User: The target is a bacterial biotin-requiring enzyme, possibly a single domain of it: MIDVVMPQLGEDIAEATVSQWLVRVGDAVVKDQPLLEVETSKADVEIPSPTNGVVEAIVAAVGATVAKGDLLCRIDETRTG

The starting nanobody, numbered sequentially along its chain, is: EVQLVESGGGVVQPGGSLRLSCAASGFTLSDTAMYWYRQAAGIERELIASIYRRGSTRYVDSVKGRFTISRDNSENTMYLQMNSLRAEDTGLYYCAKGLYLNGAGYRPRPGDPYWGQGTLVTVSS

Here is the predicted structure of the unmutated complex.
Amino acid sequence: MIDVVMPQLGEDIAEATVSQWLVRVGDAVVKDQPLLEVETSKADVEIPSPTNGVVEAIVAAVGATVAKGDLLCRIDETRTG
Amino acid sequence: EVQLVESGGGVVQPGGSLRLSCAASGFTLSDTAMYWYRQAAGIERELIASIYRRGSTRYVDSVKGRFTISRDNSENTMYLQMNSLRAEDTGLYYCAKGLYLNGAGYRPRPGDPYWGQGTLVTVSS
């Protein structure tokens, strides 16, 4: 089980708003596939999957403010779809 | 030096097809996400299609099933095949380079040096 957390965005971006999930619970994903979009004051940013697997849970809701280290979703890397 | 050059725009009747090309230089096209945007008169540029480093693609609903983004890594060129064109597809089409940094994919901002100059598509009714 892999926790997908909010990465450090640019050095002066403290937080972002989840604007859209691009996957659903139960979807198969591959490494580098975008999982969600977040919106910042400076840019629109796509957060990629760190692994192949299946989306187990979506934790950060659309509209939520997320900061570095906040849990976004969980991926079961032992499943392929 | 990053450069992107679009080509393939033109005038076409509704229901017609066009294939746009985006020739990239100064970077390896498959090392980042690449995007097609379009801009109709009086509207901000809108993202319409994306292709990601490992080849997955994404489309907005208005073009899904009609447009296909692809790339040829040996030619360092991205394409947009546009079928079943409609009057509302008229606009200036841009290719754009994303930035991959710290595990996140940044979409280009209007002032970034990662845009082509655009190619015009006119669908006359």

Advisor: Every structure and binding outcome here is a computed prediction, not a measurement.

User: In which direction does Y35I+G103L in the binder push predicted binding?

Advisor: Sharply downward, so the start remains the best design so far. There, Y35 in CDR1 rests against target E46 and hydrogen-bonds to it, while G103 in CDR3 grazes target P7 and P48. The candidate has no reliable bound structure. Losing the hydroxyl or crowding the glycine site could be responsible.

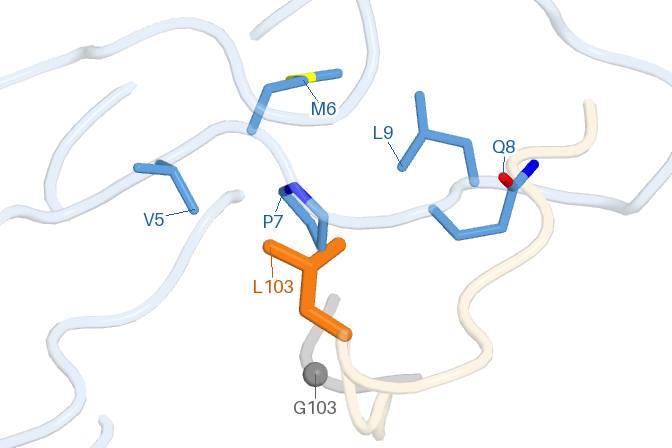
G103L, overlaid on the earlier pose near target P7 and Q8, with the old side chain gray, the new one orange and target residues blue. Here and below, any dashes link polar atoms that lie close in one sampled model; the text follows the consensus of the predictions, so the two can differ.

User: Which is predicted to bind more tightly, Y52F or the best design so far?

Advisor: The best design so far, by a wide margin. Its Y52, in CDR2, lies against target P34 and E46 and hydrogen-bonds to the latter. Phenylalanine lacks only the hydroxyl, yet this candidate cannot be placed with confidence, which suggests that the bond matters.

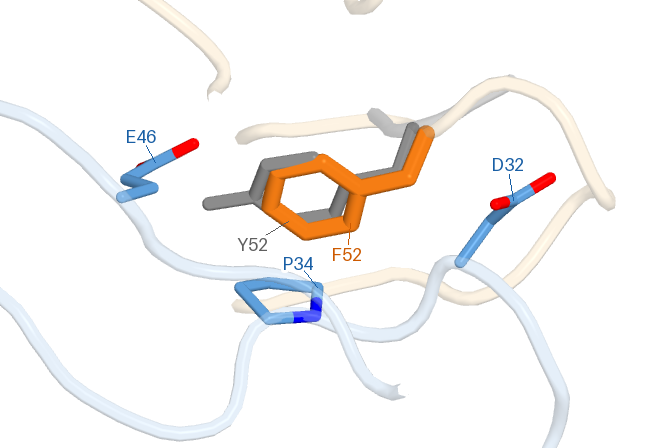
Y52F beside target D32, P34 and E46.

User: Should I expect G103I to boost binding?

Advisor: No, expect a steep decline. The glycine's faint contact with target P7 and P48 gives way to an uncertain complex. CDR3 may need the small size or backbone freedom of glycine here.

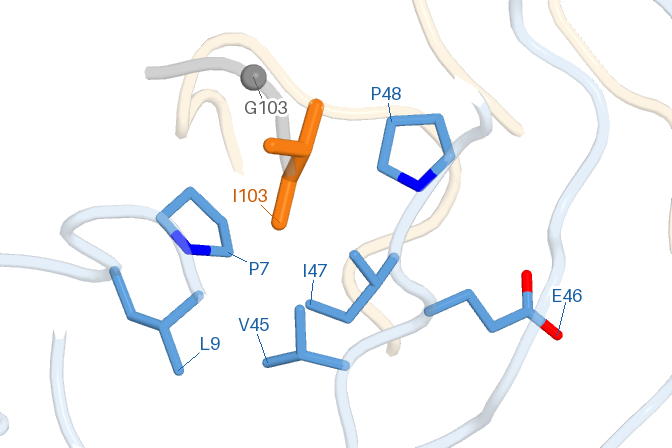
G103I near target P7, V45 and P48.

User: Would N102Y+G103L hurt the binder's modelled grip?

Advisor: Yes, it is predicted to weaken greatly. Binder N102 only brushes target P7 and Q8, and with both it and G103 enlarged, no dependable pose emerges. Crowding is plausible, though neither replacement is isolated.

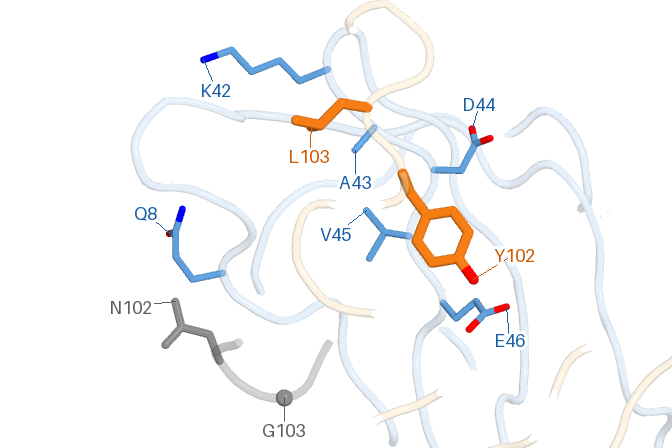
N102Y+G103L, overlaid on the earlier pose near target Q8, D44 and V45.

User: Does G103Y represent an improvement in predicted binding?

Advisor: No, a large regression. Tyrosine, like isoleucine, leaves the binder without a convincing placement. Although the glycine hardly meets the target, its site apparently cannot accept bulk.

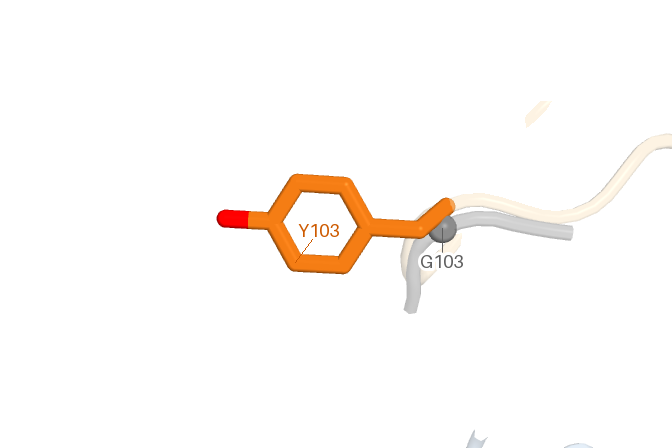
G103Y, with no target residue close enough to be drawn.

User: Does predicted binding survive R54S+G105W intact?

Advisor: Yes, and it improves, making this the best design so far. In CDR2, R54 lies against target K31 and D32, whereas serine touches only D32. In CDR3, W105 keeps the glycine's backbone-to-backbone hydrogen bond with target E46, and binder R109 gains packing against target K42. These contacts do not clearly explain the gain, and neither replacement can be credited alone.

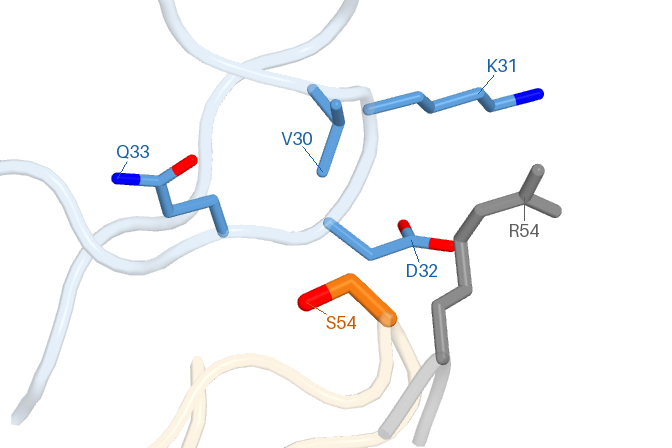
R54S beside target K31, D32 and Q33.

User: Which way does S54G+R58F move predicted binding?

Advisor: Downward, so it is set aside. Binder G54 loses the serine's contact with target D32. Binder R58 hydrogen-bonds to target Q20, forms salt bridges with target E37 and E46, and leans on target L22; phenylalanine retains only that last contact. Binder R107 also trades its salt bridge with target D44 for one with E46. Removing a positive charge beside this acidic patch probably contributes.

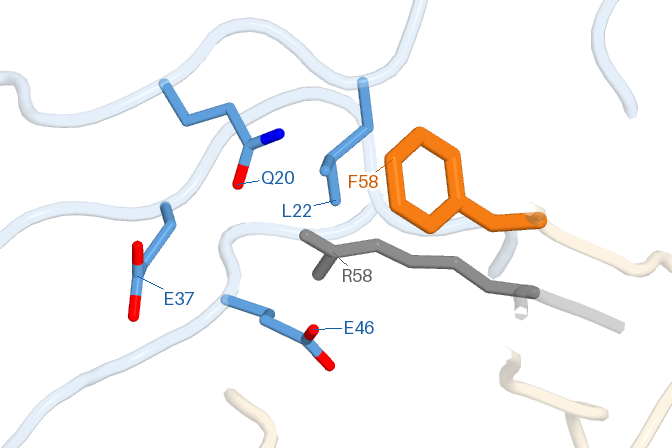
R58F among target Q20, L22, E37 and E46.

User: Compare S56T with the best design so far: which should bind more tightly?

Advisor: The S56T candidate is predicted to, and it is carried forward. In CDR2, serine only skims target V30 and Q33, while threonine settles against Q33. Its extra methyl group likely improves the fit, even though binder R109 stops packing against target K42.

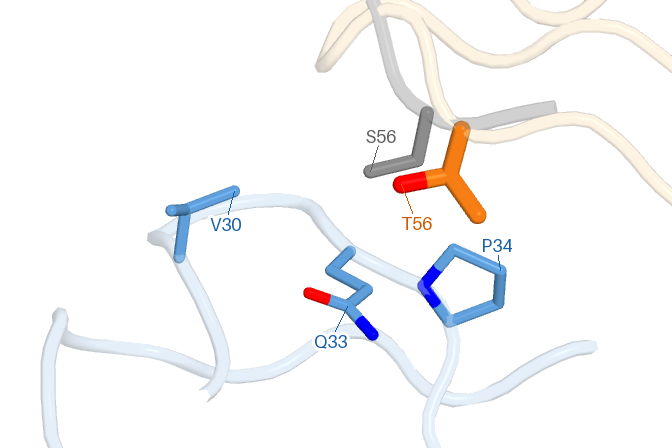
S56T beside target V30, Q33 and P34.

User: Is Y52V likely to boost binding?

Advisor: No, expect a large drop. Valine has neither the ring that covers target P34 and E46 nor the hydroxyl that bonds to E46, and no trustworthy complex results. That fits a specific need for tyrosine.

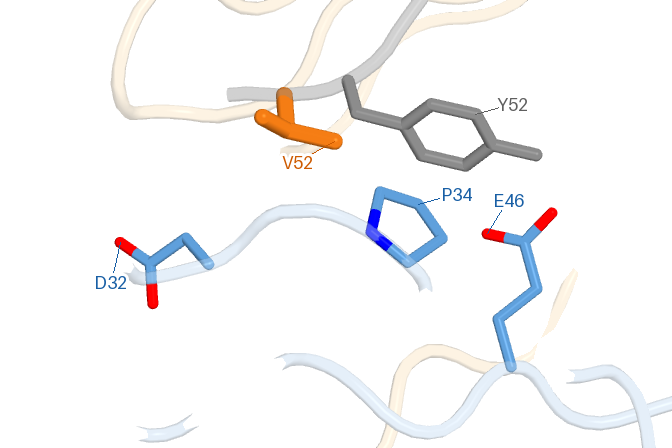
Y52V near target D32, P34 and E46.

User: Would Y35H+R107H loosen the binder's predicted hold?

Advisor: Yes, modelled binding weakens. Binder H35 scarcely reaches target E46, losing the tyrosine's hydrogen bond. In CDR3, H107 keeps the backbone bond with target D44 and adds a hydrogen bond to target E46, but gives up the arginine's salt bridges with target E37 and D44. Histidine, shorter and mostly uncharged, may suit those acids less well.

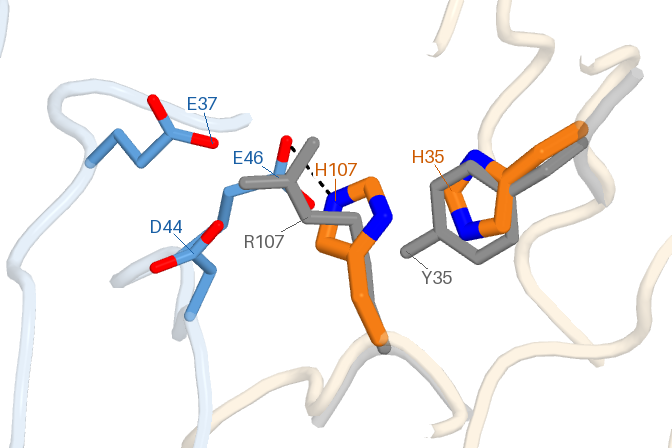
Y35H+R107H with target E37, D44 and E46.

User: Is Y35H alone an improvement?

Advisor: No, predicted binding is about the same, and Y35 stays. Its hydrogen bond to target E46 disappears again, while binder R107 gains a salt bridge to that glutamate, perhaps compensating. The previous decline therefore points to R107H, either alone or in combination with Y35H.

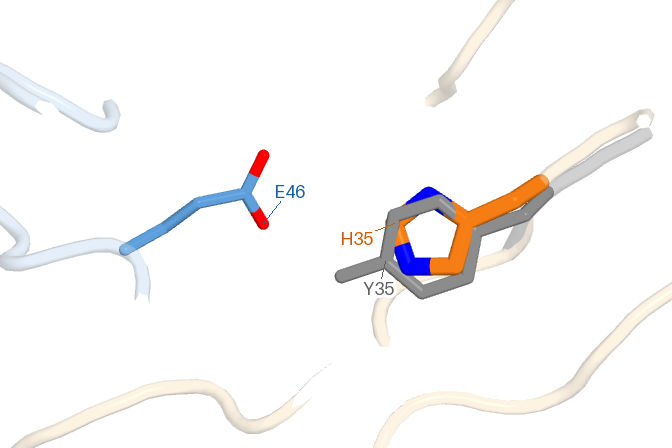
Y35H beside target E46.

User: Does predicted binding come through R53Y+N102S intact?

Advisor: No, it weakens severely. R53 in CDR2 forms a salt bridge with target D32, while binder N102 lightly touches target P7, Q8 and L9. The candidate's placement is uncertain. The lost charge is a reasonable suspect, but the two effects cannot be separated.

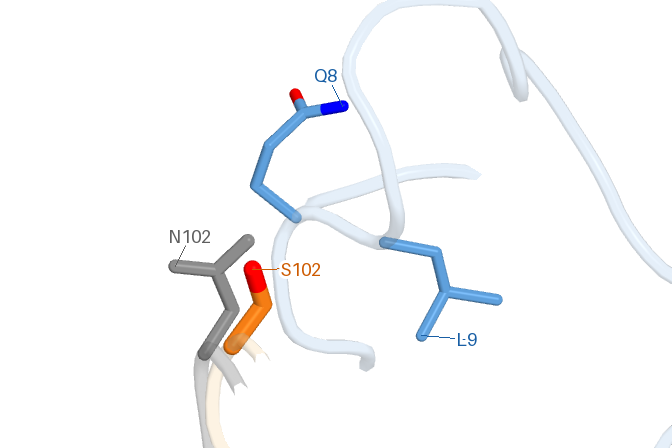
N102S near target Q8 and L9.

User: In which direction does Y52F push predicted binding, now that R54S+G105W+S56T is in place?

Advisor: Far downward again. This time the contacts can be read: the ring still sits against target P34 and E46, but the hydrogen bond to E46 is gone. New packing of binder T56 on target P34 and binder Y106 on target L9 does not make up the difference, strengthening the case for the hydroxyl.

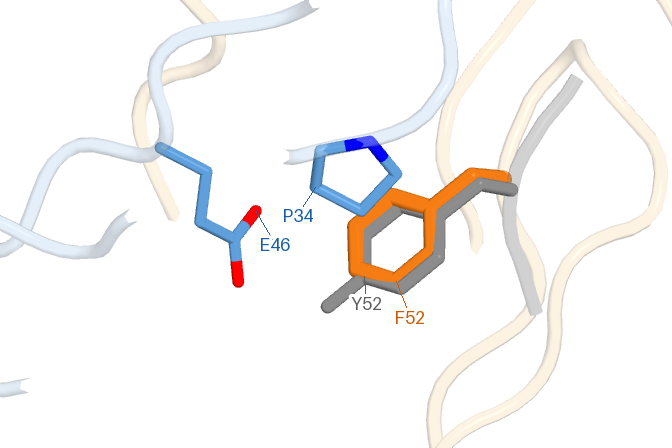
Y52F with target P34 and E46.

User: Between W105I+Y106M and the best design so far, which has the tighter predicted binding?

Advisor: The candidate, which becomes the best design so far. Binder I105 keeps the backbone bond with target E46 and, unlike tryptophan, nestles against target E46 and P48. Binder M106 still contacts target V45 but loses the tyrosine's hydrogen bond to the backbone of target G10. The binder also gains hydrogen bonds to target D32 from Y100 and the backbones of R53 and S54. This pair alone cannot show which replacement helps.

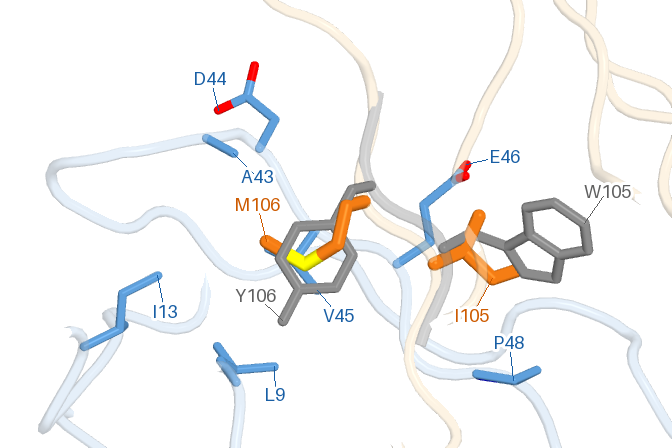
W105I+Y106M near target L9, V45, E46 and P48.

User: Should I expect a boost from M106Y?

Advisor: Yes, a boost is predicted, and the replacement is kept. Tyrosine preserves the contact with target V45 and adds a hydrogen bond to the backbone of target L9, a likely source of the gain, although contacts around target D32 also rearrange. With Y106 restored, only W105I separates this design from the S56T candidate, so the isoleucine is beneficial in its own right.

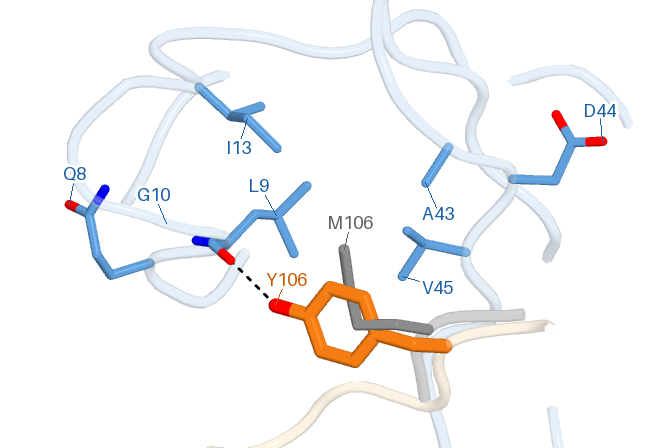
M106Y beside target L9, G10 and V45.

User: Would I105T hurt the computed grip on the target?

Advisor: Yes, predicted binding falls greatly. Threonine maintains the backbone bond with target E46 but loses the packing against target E46 and P48. Binder R58 also loses its salt bridge with target E46, and binder Y100 its packing and backbone bond with target D32. A smaller, more polar side chain seems to fill this site poorly.

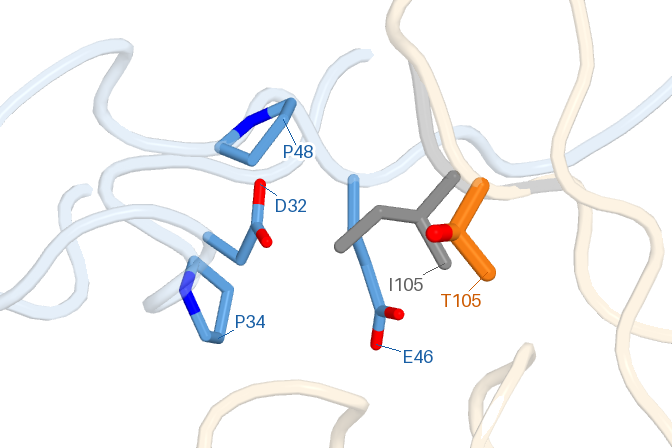
I105T near target P34, E46 and P48.

User: Does Y106F+R107P represent a predicted improvement?

Advisor: No, a major regression, with no reliable bound arrangement. Phenylalanine removes the hydroxyl that can bond to target L9. Proline removes both the charge that pairs with target E37 and D44 and the backbone NH available for hydrogen bonding, and it restricts the loop's shape. Any of these could contribute.

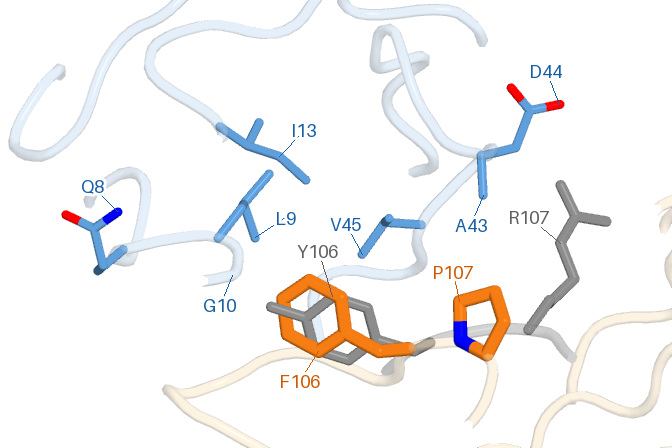
Y106F+R107P near target L9, D44 and V45.

User: Does modelled binding survive Y106A intact?

Advisor: No, it is predicted to be much weaker. Alanine loses the hydrogen bond to target L9 and only grazes target A43, D44 and V45. Farther off, binder R53 loses its salt bridge with target D32, suggesting that the tyrosine helps seat the whole binder.

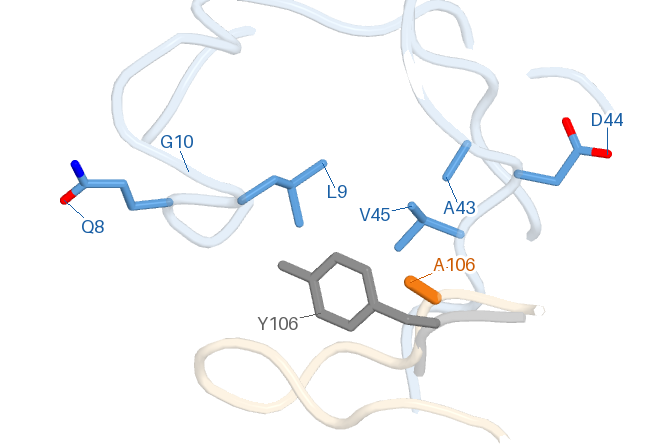
Y106A near target L9, A43 and V45.

User: Which design is best overall, and what does this target want from a binder?

Advisor: The best carries R54S+S56T+G105I. It has a confidently modelled interface and is predicted to bind far better than the start. Its sequence is: EVQLVESGGGVVQPGGSLRLSCAASGFTLSDTAMYWYRQAAGIERELIASIYRSGTTRYVDSVKGRFTISRDNSENTMYLQMNSLRAEDTGLYYCAKGLYLNGAIYRPRPGDPYWGQGTLVTVSS

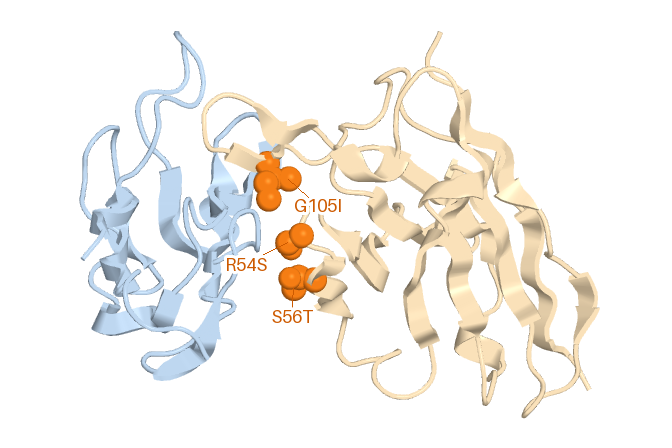
The final complex, with the target pale blue, the binder pale orange and side chains that differ from the start as orange spheres.

The predictions favor a binder that meets this acidic surface with positive charges and hydrogen-bond donors. Binder Y52 needs its hydroxyl for target E46. Arginines appear well suited at binder 53, facing target D32, at 58, facing target E37 and E46, and at 107, facing target E37 and D44, though each is replaced only alongside another residue.

In CDR3, where binder 105 and 107 pair with the target's backbone, the predictions favor a hydrophobic isoleucine at 105 against target E46 and P48, and a tyrosine at 106 that reaches target V45 and the backbone of L9. In CDR2, threonine at 56 fits against target Q33 and P34, and serine is compatible at 54. Binder 35 is more forgiving, accepting tyrosine or histidine when R107 is present.

They disfavor bulk in place of binder G103, loss of the hydroxyl at 52, threonine at 105, alanine at 106 and, less certainly, removal of the salt-bridging arginines.